The target is an HTH luxR-type domain-containing protein from Bacillaceae.

Target sequence: MITLTPKEQEVLQRIAEDKTNNDISEELGISKRTVEHHISSIIRKLNVDSRVGAVVIAIKIGLLHI

Starting nanobody, numbered sequentially along the chain: QVQLQESGGGLVQAGGSLRLSCAASGNLFNVIFMGWYRQAPGKEREFVAGIVRNGGTAYADSVKGRFTISRDNAKNTVYLQMNSLKPEDTAVYYCAVITYEGGRSRLSKDYWGQGTQVTVSS

Predicted starting complex, target first:
């Protein structure tokens, strides 16, 4: 079963809002390296090729609302 | 192109079970997702359950623990086992497939079945 952690969900939401890794790092109070780790995990869990693909699939399967 | 045929809908009493099937045909090379959506009268269509390429599954919170999605790759068919059905599950259920189409553009494209009615009486 695909399960995003709460932090992964927060990161994915901000990717959908077209924010940079720096923006996400500042808003969430985590390092840019940690942001990149979450993005890689999201991409792997959704089995897509990119952060853009992750947003597309997440919206379509109800993991993300915009 | 992808064609989808749903089956298995019907009328059932609350607490009962139904199994939906969705057979996919056509060009299935770039399928990244297969799943089920539903639309109740007066409501927007909502996600129910789905499977991604590597077999990972996702469920709407309202159906977790009651519904199980599975896939038979040999038949290109996805199934939705619906247990402990409630009147709130009454809806038209749609099978959907998402593909990556086009070369470098990686355009996604959605394919939908015609829908199958599920009615749960109290």
């Amino acid at each position: 079963m695909i399960t995003l952690t709460p932090k992964e969900q927060e990161v994915l939401q901000r990717i959908a809002e077209d924010k940079t890794n720096n923006d996400i790092s500042e808003e969430l109070g985590i390092s840019k390296r940690t942001v990149e780790h979450h993005i890689s995990s999201i991409i792997r869990k959704l089995n897509v090729d990119s952060r853009v693909g992750a947003v597309v699939i997440a919206i379509k399967i109800g993991l993300l609302h915009i | 192109q992808v064609q989808l045929q749903e089956s298995g809908g019907g009328l059932v009493q609350a607490g009962g079970s139904l199994r939906l099937s969705c057979a996919a045909s056509g060009n299935l090379f770039n399928v990244i997702f297969m799943g089920w959506y539903r639309q109740a009268p007066g409501k927007e269509r909502e996600f129910v359950a789905g499977i991604v390429r590597n077999g990972g599954t996702a469920y709407a919170d309202s159906v977790k623990g009651r519904f199980t999605i599975s896939r038979d790759n040999a038949k290109n068919t996805v199934y939705l086992q619906m247990n402990s059905l409630k009147p709130e599950d009454t809806a038209v259920y749609y099978c959907a497939v998402i593909t990556y189409e086009g070369g470098r553009s990686r355009l996604s494209k959605d394919y939908w079945g015609q829908g199958t009615q599920v009615t749960v009486s109290s």

All structures and effects on binding described here are computed, and none has been measured.

## Mutant 1

What does T57S+D110S do to the starting design?

Prediction: Computed binding goes down. Binder Thr57 in CDR2 makes a backbone hydrogen bond with target Ile2, and Asp110 in CDR3 forms a salt bridge with target Lys60. Serine could keep the backbone bond but cannot supply the charge. With no reliable pose for the mutant, the cause stays uncertain.

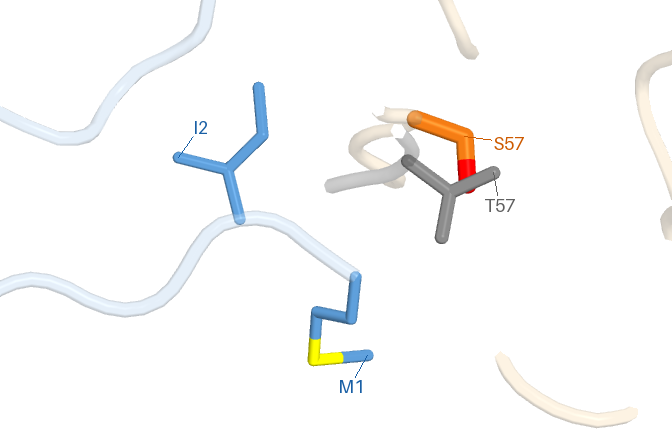
T57S beside target Met1 and Ile2, with the old side chain gray, the new one orange and target residues blue. These views use one predicted model apiece and draw its polar contacts as dashes; some don't hold up in repeat predictions, and the text doesn't count them.

## Mutant 2

How does I32V+R53K+S108T fare?

Prediction: It is expected to be a weaker binder. Ile32 in CDR1 rests against target Ile57, Arg53 in CDR2 hydrogen-bonds to the target's Asn47 backbone, and Ser108 in CDR3 grazes target Val56. Valine has less reach than isoleucine, and lysine has fewer hydrogen-bond donors than arginine. Either could matter, but the new contacts are unresolved.

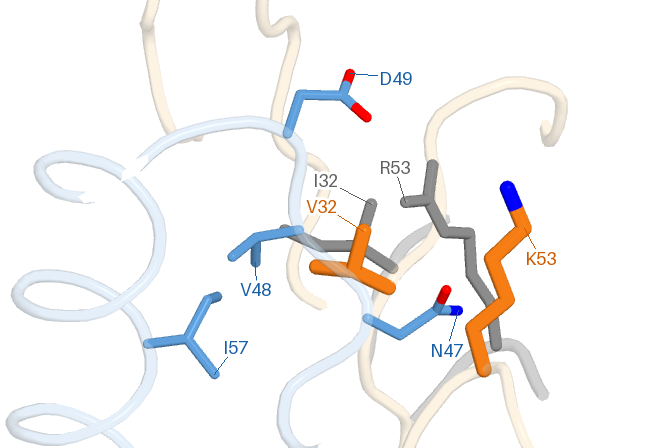
R53K and I32V near target Asn47, Asp49 and Ile57.

## Mutant 3

What follows from F33N+R53K+R106Y?

Prediction: The combination is predicted to diminish binding. Phe33 in CDR1 lies against target Ile61, a hydrophobic partner likely to suit asparagine poorly. Lysine again replaces binder Arg53, and R106Y removes a positive charge beside target Asp49. The mutant cannot be placed with confidence.

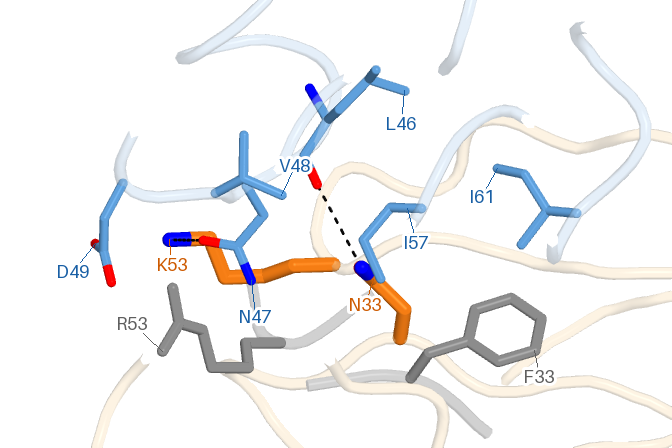
R53K and F33N near target Asn47, Asp49 and Ile61.

## Mutant 4

What is the effect of F33Y+I98G+D110N?

Prediction: Computed binding falls sharply. The mutant adds a hydroxyl near target Ile61, deletes the CDR3 side chain lying against target Lys60, and neutralizes that lysine's salt-bridge partner. Losing both Lys60 contacts may be costly, though there is no dependable pose to check.

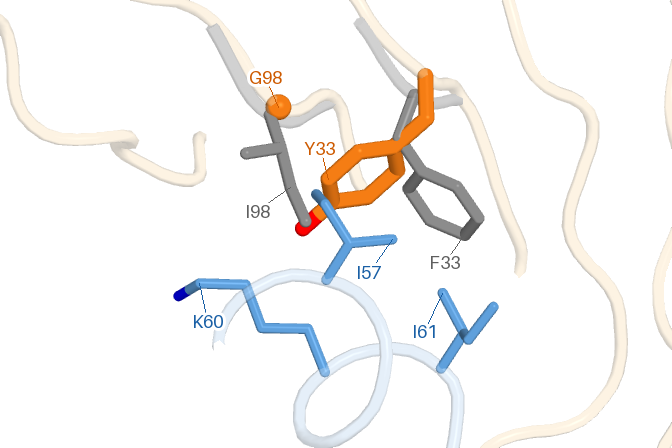
F33Y and I98G laid onto the earlier pose, near target Ile57, Lys60 and Ile61.

## Mutant 5

What does Y59S do on its own?

Prediction: Computed binding is essentially unchanged. Tyr59 in CDR2 only brushes target Met1, and serine makes no lasting contact, so the ring seems to contribute little here.

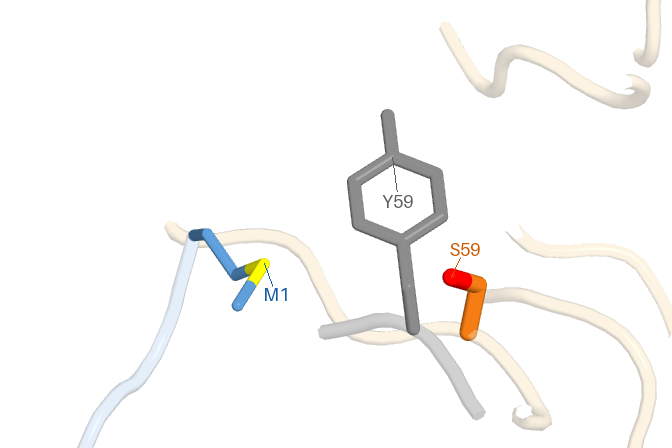
Y59S beside target Met1.

## Mutant 6

How does G56T+Y59R compare?

Prediction: It is expected to bind about as well. In CDR2, Gly56 just reaches target Ile2, whereas threonine packs against both Met1 and Ile2. Binder Arg59 skims target Met1, as tyrosine does. The added contact brings no evident gain, and the starting design remains the working design.

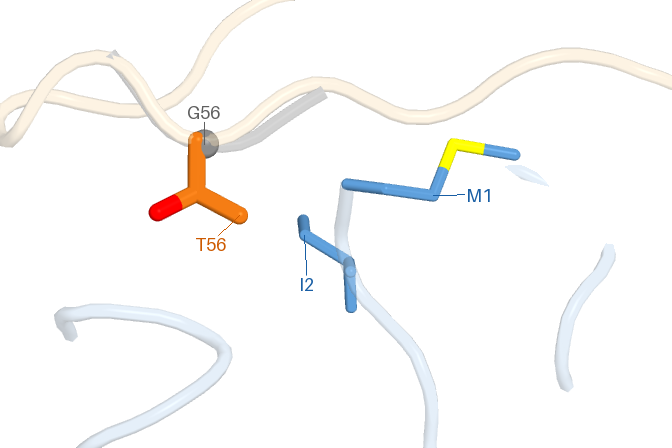
G56T beside target Met1 and Ile2.

## Mutant 7

What happens with N54S?

Prediction: This substitution is predicted to diminish binding. Asn54 in CDR2 sits against target Asn47. Serine may be too short or lack the amide that suits this polar loop, although the mutant's pose is uncertain.

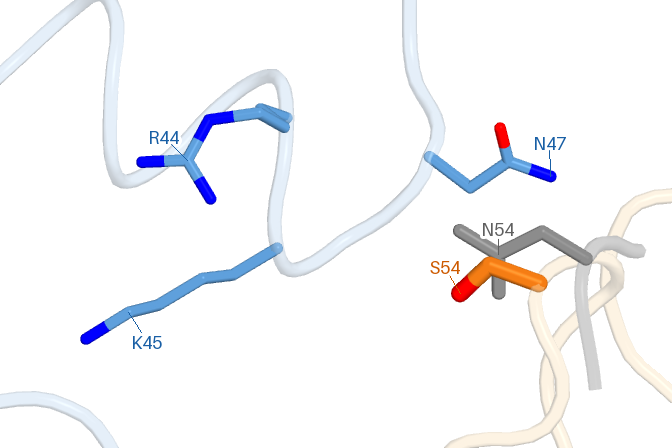
N54S near target Arg44, Lys45 and Asn47.

## Mutant 8

What happens with N54Y?

Prediction: Computed binding drops steeply, and no trustworthy pose emerges. A bulky ring may not fit beside target Asn47. Since both a smaller and a larger residue fare worse, asparagine's size and hydrogen bonding appear well matched to this site.

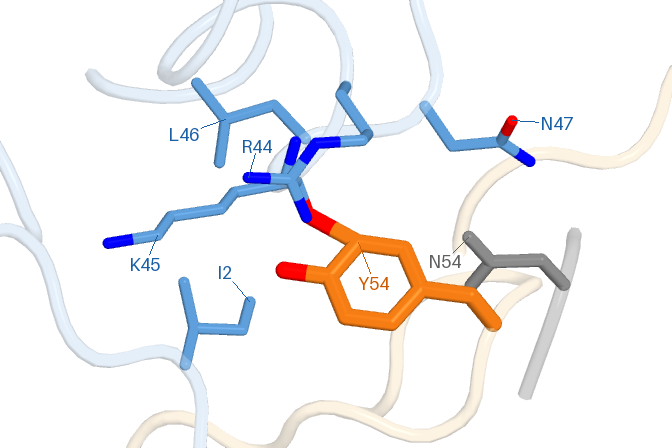
N54Y near target Arg44, Lys45, Leu46 and Asn47.

## Mutant 9

How does G56Y+I98V fare?

Prediction: It is expected to be a much weaker binder. Tyrosine may crowd target Ile2 where threonine fits, and valine offers target Lys60 less surface than isoleucine does. Without a settled pose or single substitutions, these effects cannot be separated.

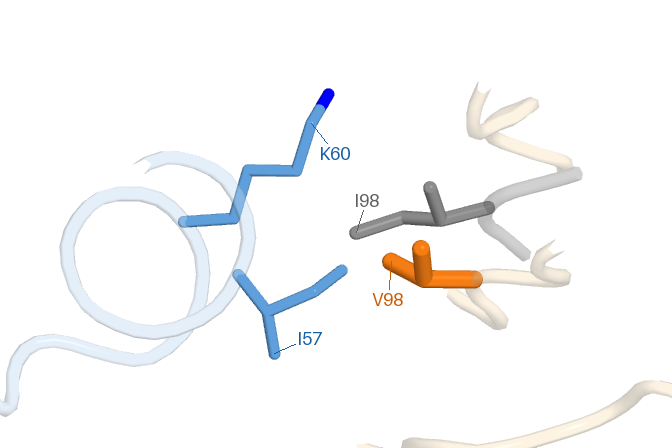
I98V near target Ile57 and Lys60.

## Mutant 10

What does I32L+S108I do?

Prediction: The pair is predicted to boost binding. Binder Ile108 packs against target Val56, which serine only grazes. Leu32 touches target Ile57 more lightly than isoleucine does and brushes Asn47, while binder Arg53 now lies against Asn47 too. Covering Val56 with a hydrophobic side chain is a plausible benefit, but neither substitution is tested alone. This becomes the working design.

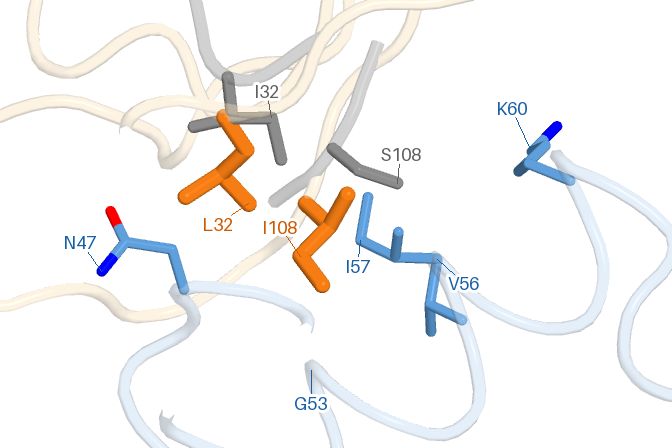
I32L and S108I near target Asn47, Val56 and Ile57.

## Mutant 11

What follows from F33N+N54S+I98F?

Prediction: Computed binding goes down a long way. Binder Asn33 scarcely reaches target Ile61, and Ser54 stays against target Asn47 without Asn54's backbone hydrogen bond. Phe98 keeps target Lys60 but loses Ile57, which binder Ile108 picks up. N54S is already unfavorable alone, and thinner coverage of target Ile61 may add to the cost.

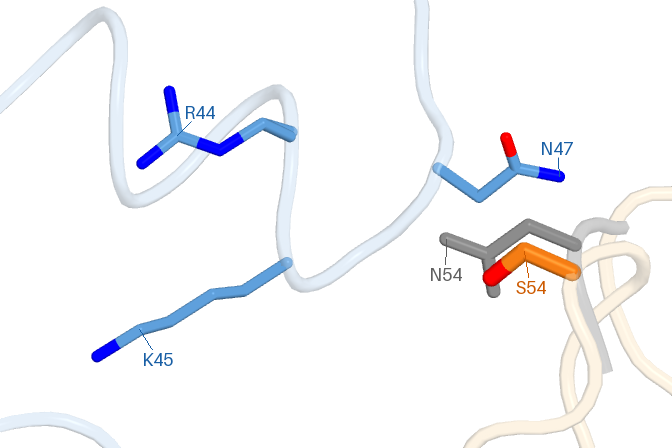
N54S near target Arg44, Lys45 and Asn47.

## Mutant 12

What is the effect of R53Y+A58I?

Prediction: It is predicted to diminish binding greatly. In the working design, Arg53 hydrogen-bonds to both the backbone and side chain of target Asn47 and forms a salt bridge with Asp49, a network tyrosine cannot reproduce. Ala58 in CDR2 sits against target Ile61, where isoleucine may be too bulky. The mutant's own pose is unreliable.

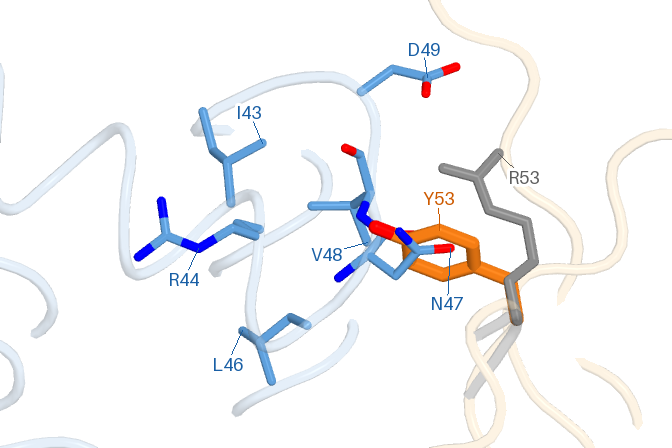
R53Y laid onto the earlier pose, near target Asn47, Val48 and Asp49.

## Mutant 13

How does L32T+A58F+I108Y compare?

Prediction: It is expected to be a far weaker binder. Thr32 keeps leucine's light contacts. Beyond their existing partners, Phe58 reaches target Leu46 and Leu63, and Tyr108 reaches target Gly53 and Ile57. Binder Asn54 gains a hydrogen bond to the target's Arg44 backbone. However, binder Val52 leaves target Ile2, and Arg53 loses both hydrogen bonds to target Asn47. The rings may shift CDR2, trading well-placed contacts for bulk.

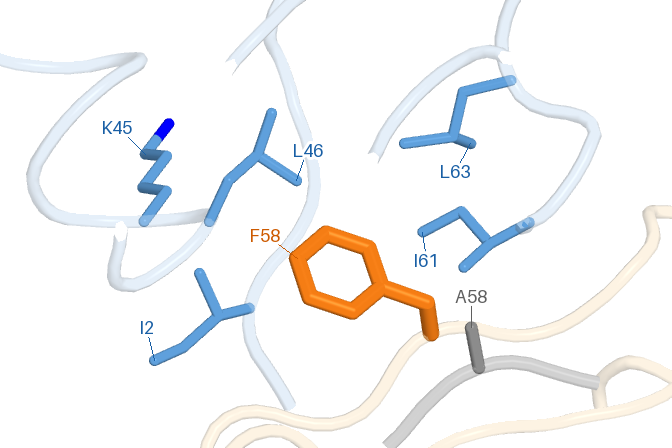
A58F near target Leu46, Ile61 and Leu63.

## Mutant 14

What does F33L do on its own?

Prediction: Computed binding goes up. Leucine packs against target Ile61 just as phenylalanine does, so the contacts alone do not explain the gain. A smaller, more flexible hydrophobic side chain may fit this helix better. F33L joins the working design.

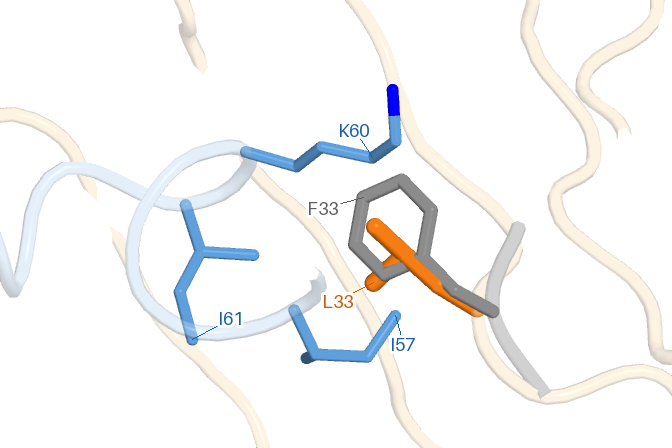
F33L near target Ile57, Lys60 and Ile61.

## Mutant 15

What happens with I98F+T99A+G103S?

Prediction: It is expected to be a stronger binder. Phe98 retains target Lys60 and gives up Ile57, which binder Leu33 now covers. Binder positions 99 and 103 make no persistent contact before or after, but may influence the shape of CDR3.

At target Asp49, binder Tyr100 moves its hydrogen bond from backbone to side chain, while Arg106 exchanges a salt bridge for a bond to the backbone. Binder Asn54 loses its backbone bond to target Asn47. No single substitution can take the credit, and all three enter the working design.

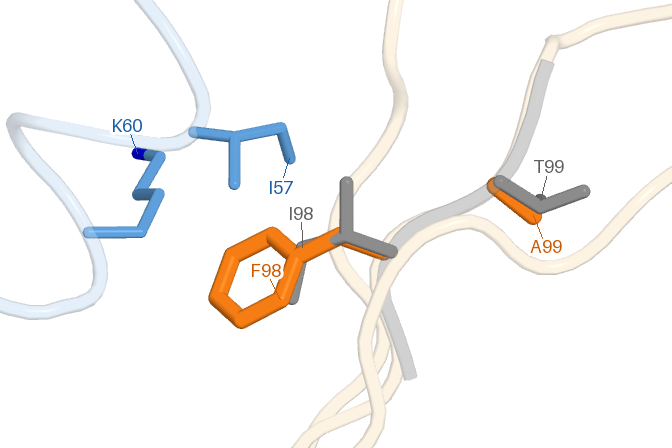
I98F and T99A near target Ile57 and Lys60.

## Mutant 16

How does L32E+F98I fare?

Prediction: Computed binding falls heavily. Binder Leu32 packs against target Ile57, whereas glutamate puts a negative charge near target Asp49. Binder Ile98 regains target Ile57, and Asp110 again pairs with target Lys60. Yet binder Leu33 loses target Ile57, and the hydrogen bonds from Arg53 to target Asn47 and from Tyr100 to target Asp49 side chains disappear. Because earlier working designs carry Ile98, charge repulsion is the likelier cause.

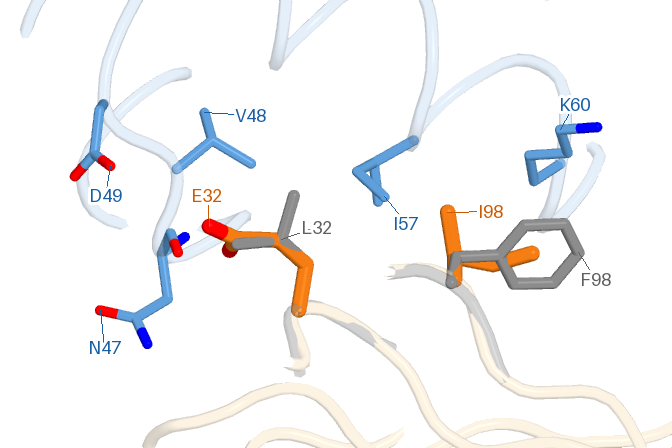
L32E and F98I near target Asp49, Ile57 and Lys60.

## What the predictions favor

The best design is mutant 15, which carries I32L+F33L+I98F+T99A+G103S+S108I. It has a confidently modelled interface and is predicted to bind far more strongly than the starting nanobody.

Final sequence: QVQLQESGGGLVQAGGSLRLSCAASGNLFNVLLMGWYRQAPGKEREFVAGIVRNGGTAYADSVKGRFTISRDNAKNTVYLQMNSLKPEDTAVYYCAVFAYEGSRSRLIKDYWGQGTQVTVSS

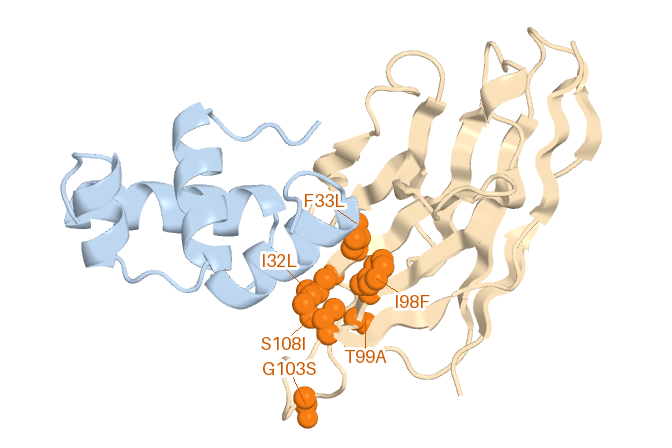
The final complex, with the target pale blue, the binder pale orange and side chains that differ from the start as orange spheres.

The predictions favor hydrophobic coverage of the target helix bearing Val56, Ile57, Lys60 and Ile61. The binder supplies Leu32, Leu33, Phe47, Ala58, Phe98 and Ile108, while its Tyr37 hydrogen-bonds to the Lys60 backbone. Only at position 33 is a gain isolated, with leucine preferred over phenylalanine.

The target loop holding Asn47 and Asp49 calls for polar and positive partners: binder Arg53, Asn54, Tyr100 and Arg106. At the target's N-terminus, binder Val52 and the Thr57 backbone hold Ile2, while binder positions 56 and 59 tolerate some variation.

The predictions argue against replacing binder Asn54. More tentatively, since these substitutions come in groups, they disfavor losing binder Arg53, placing polar residues at 33, shrinking 98 below isoleucine, enlarging 58, or bringing a negative charge close to target Asp49.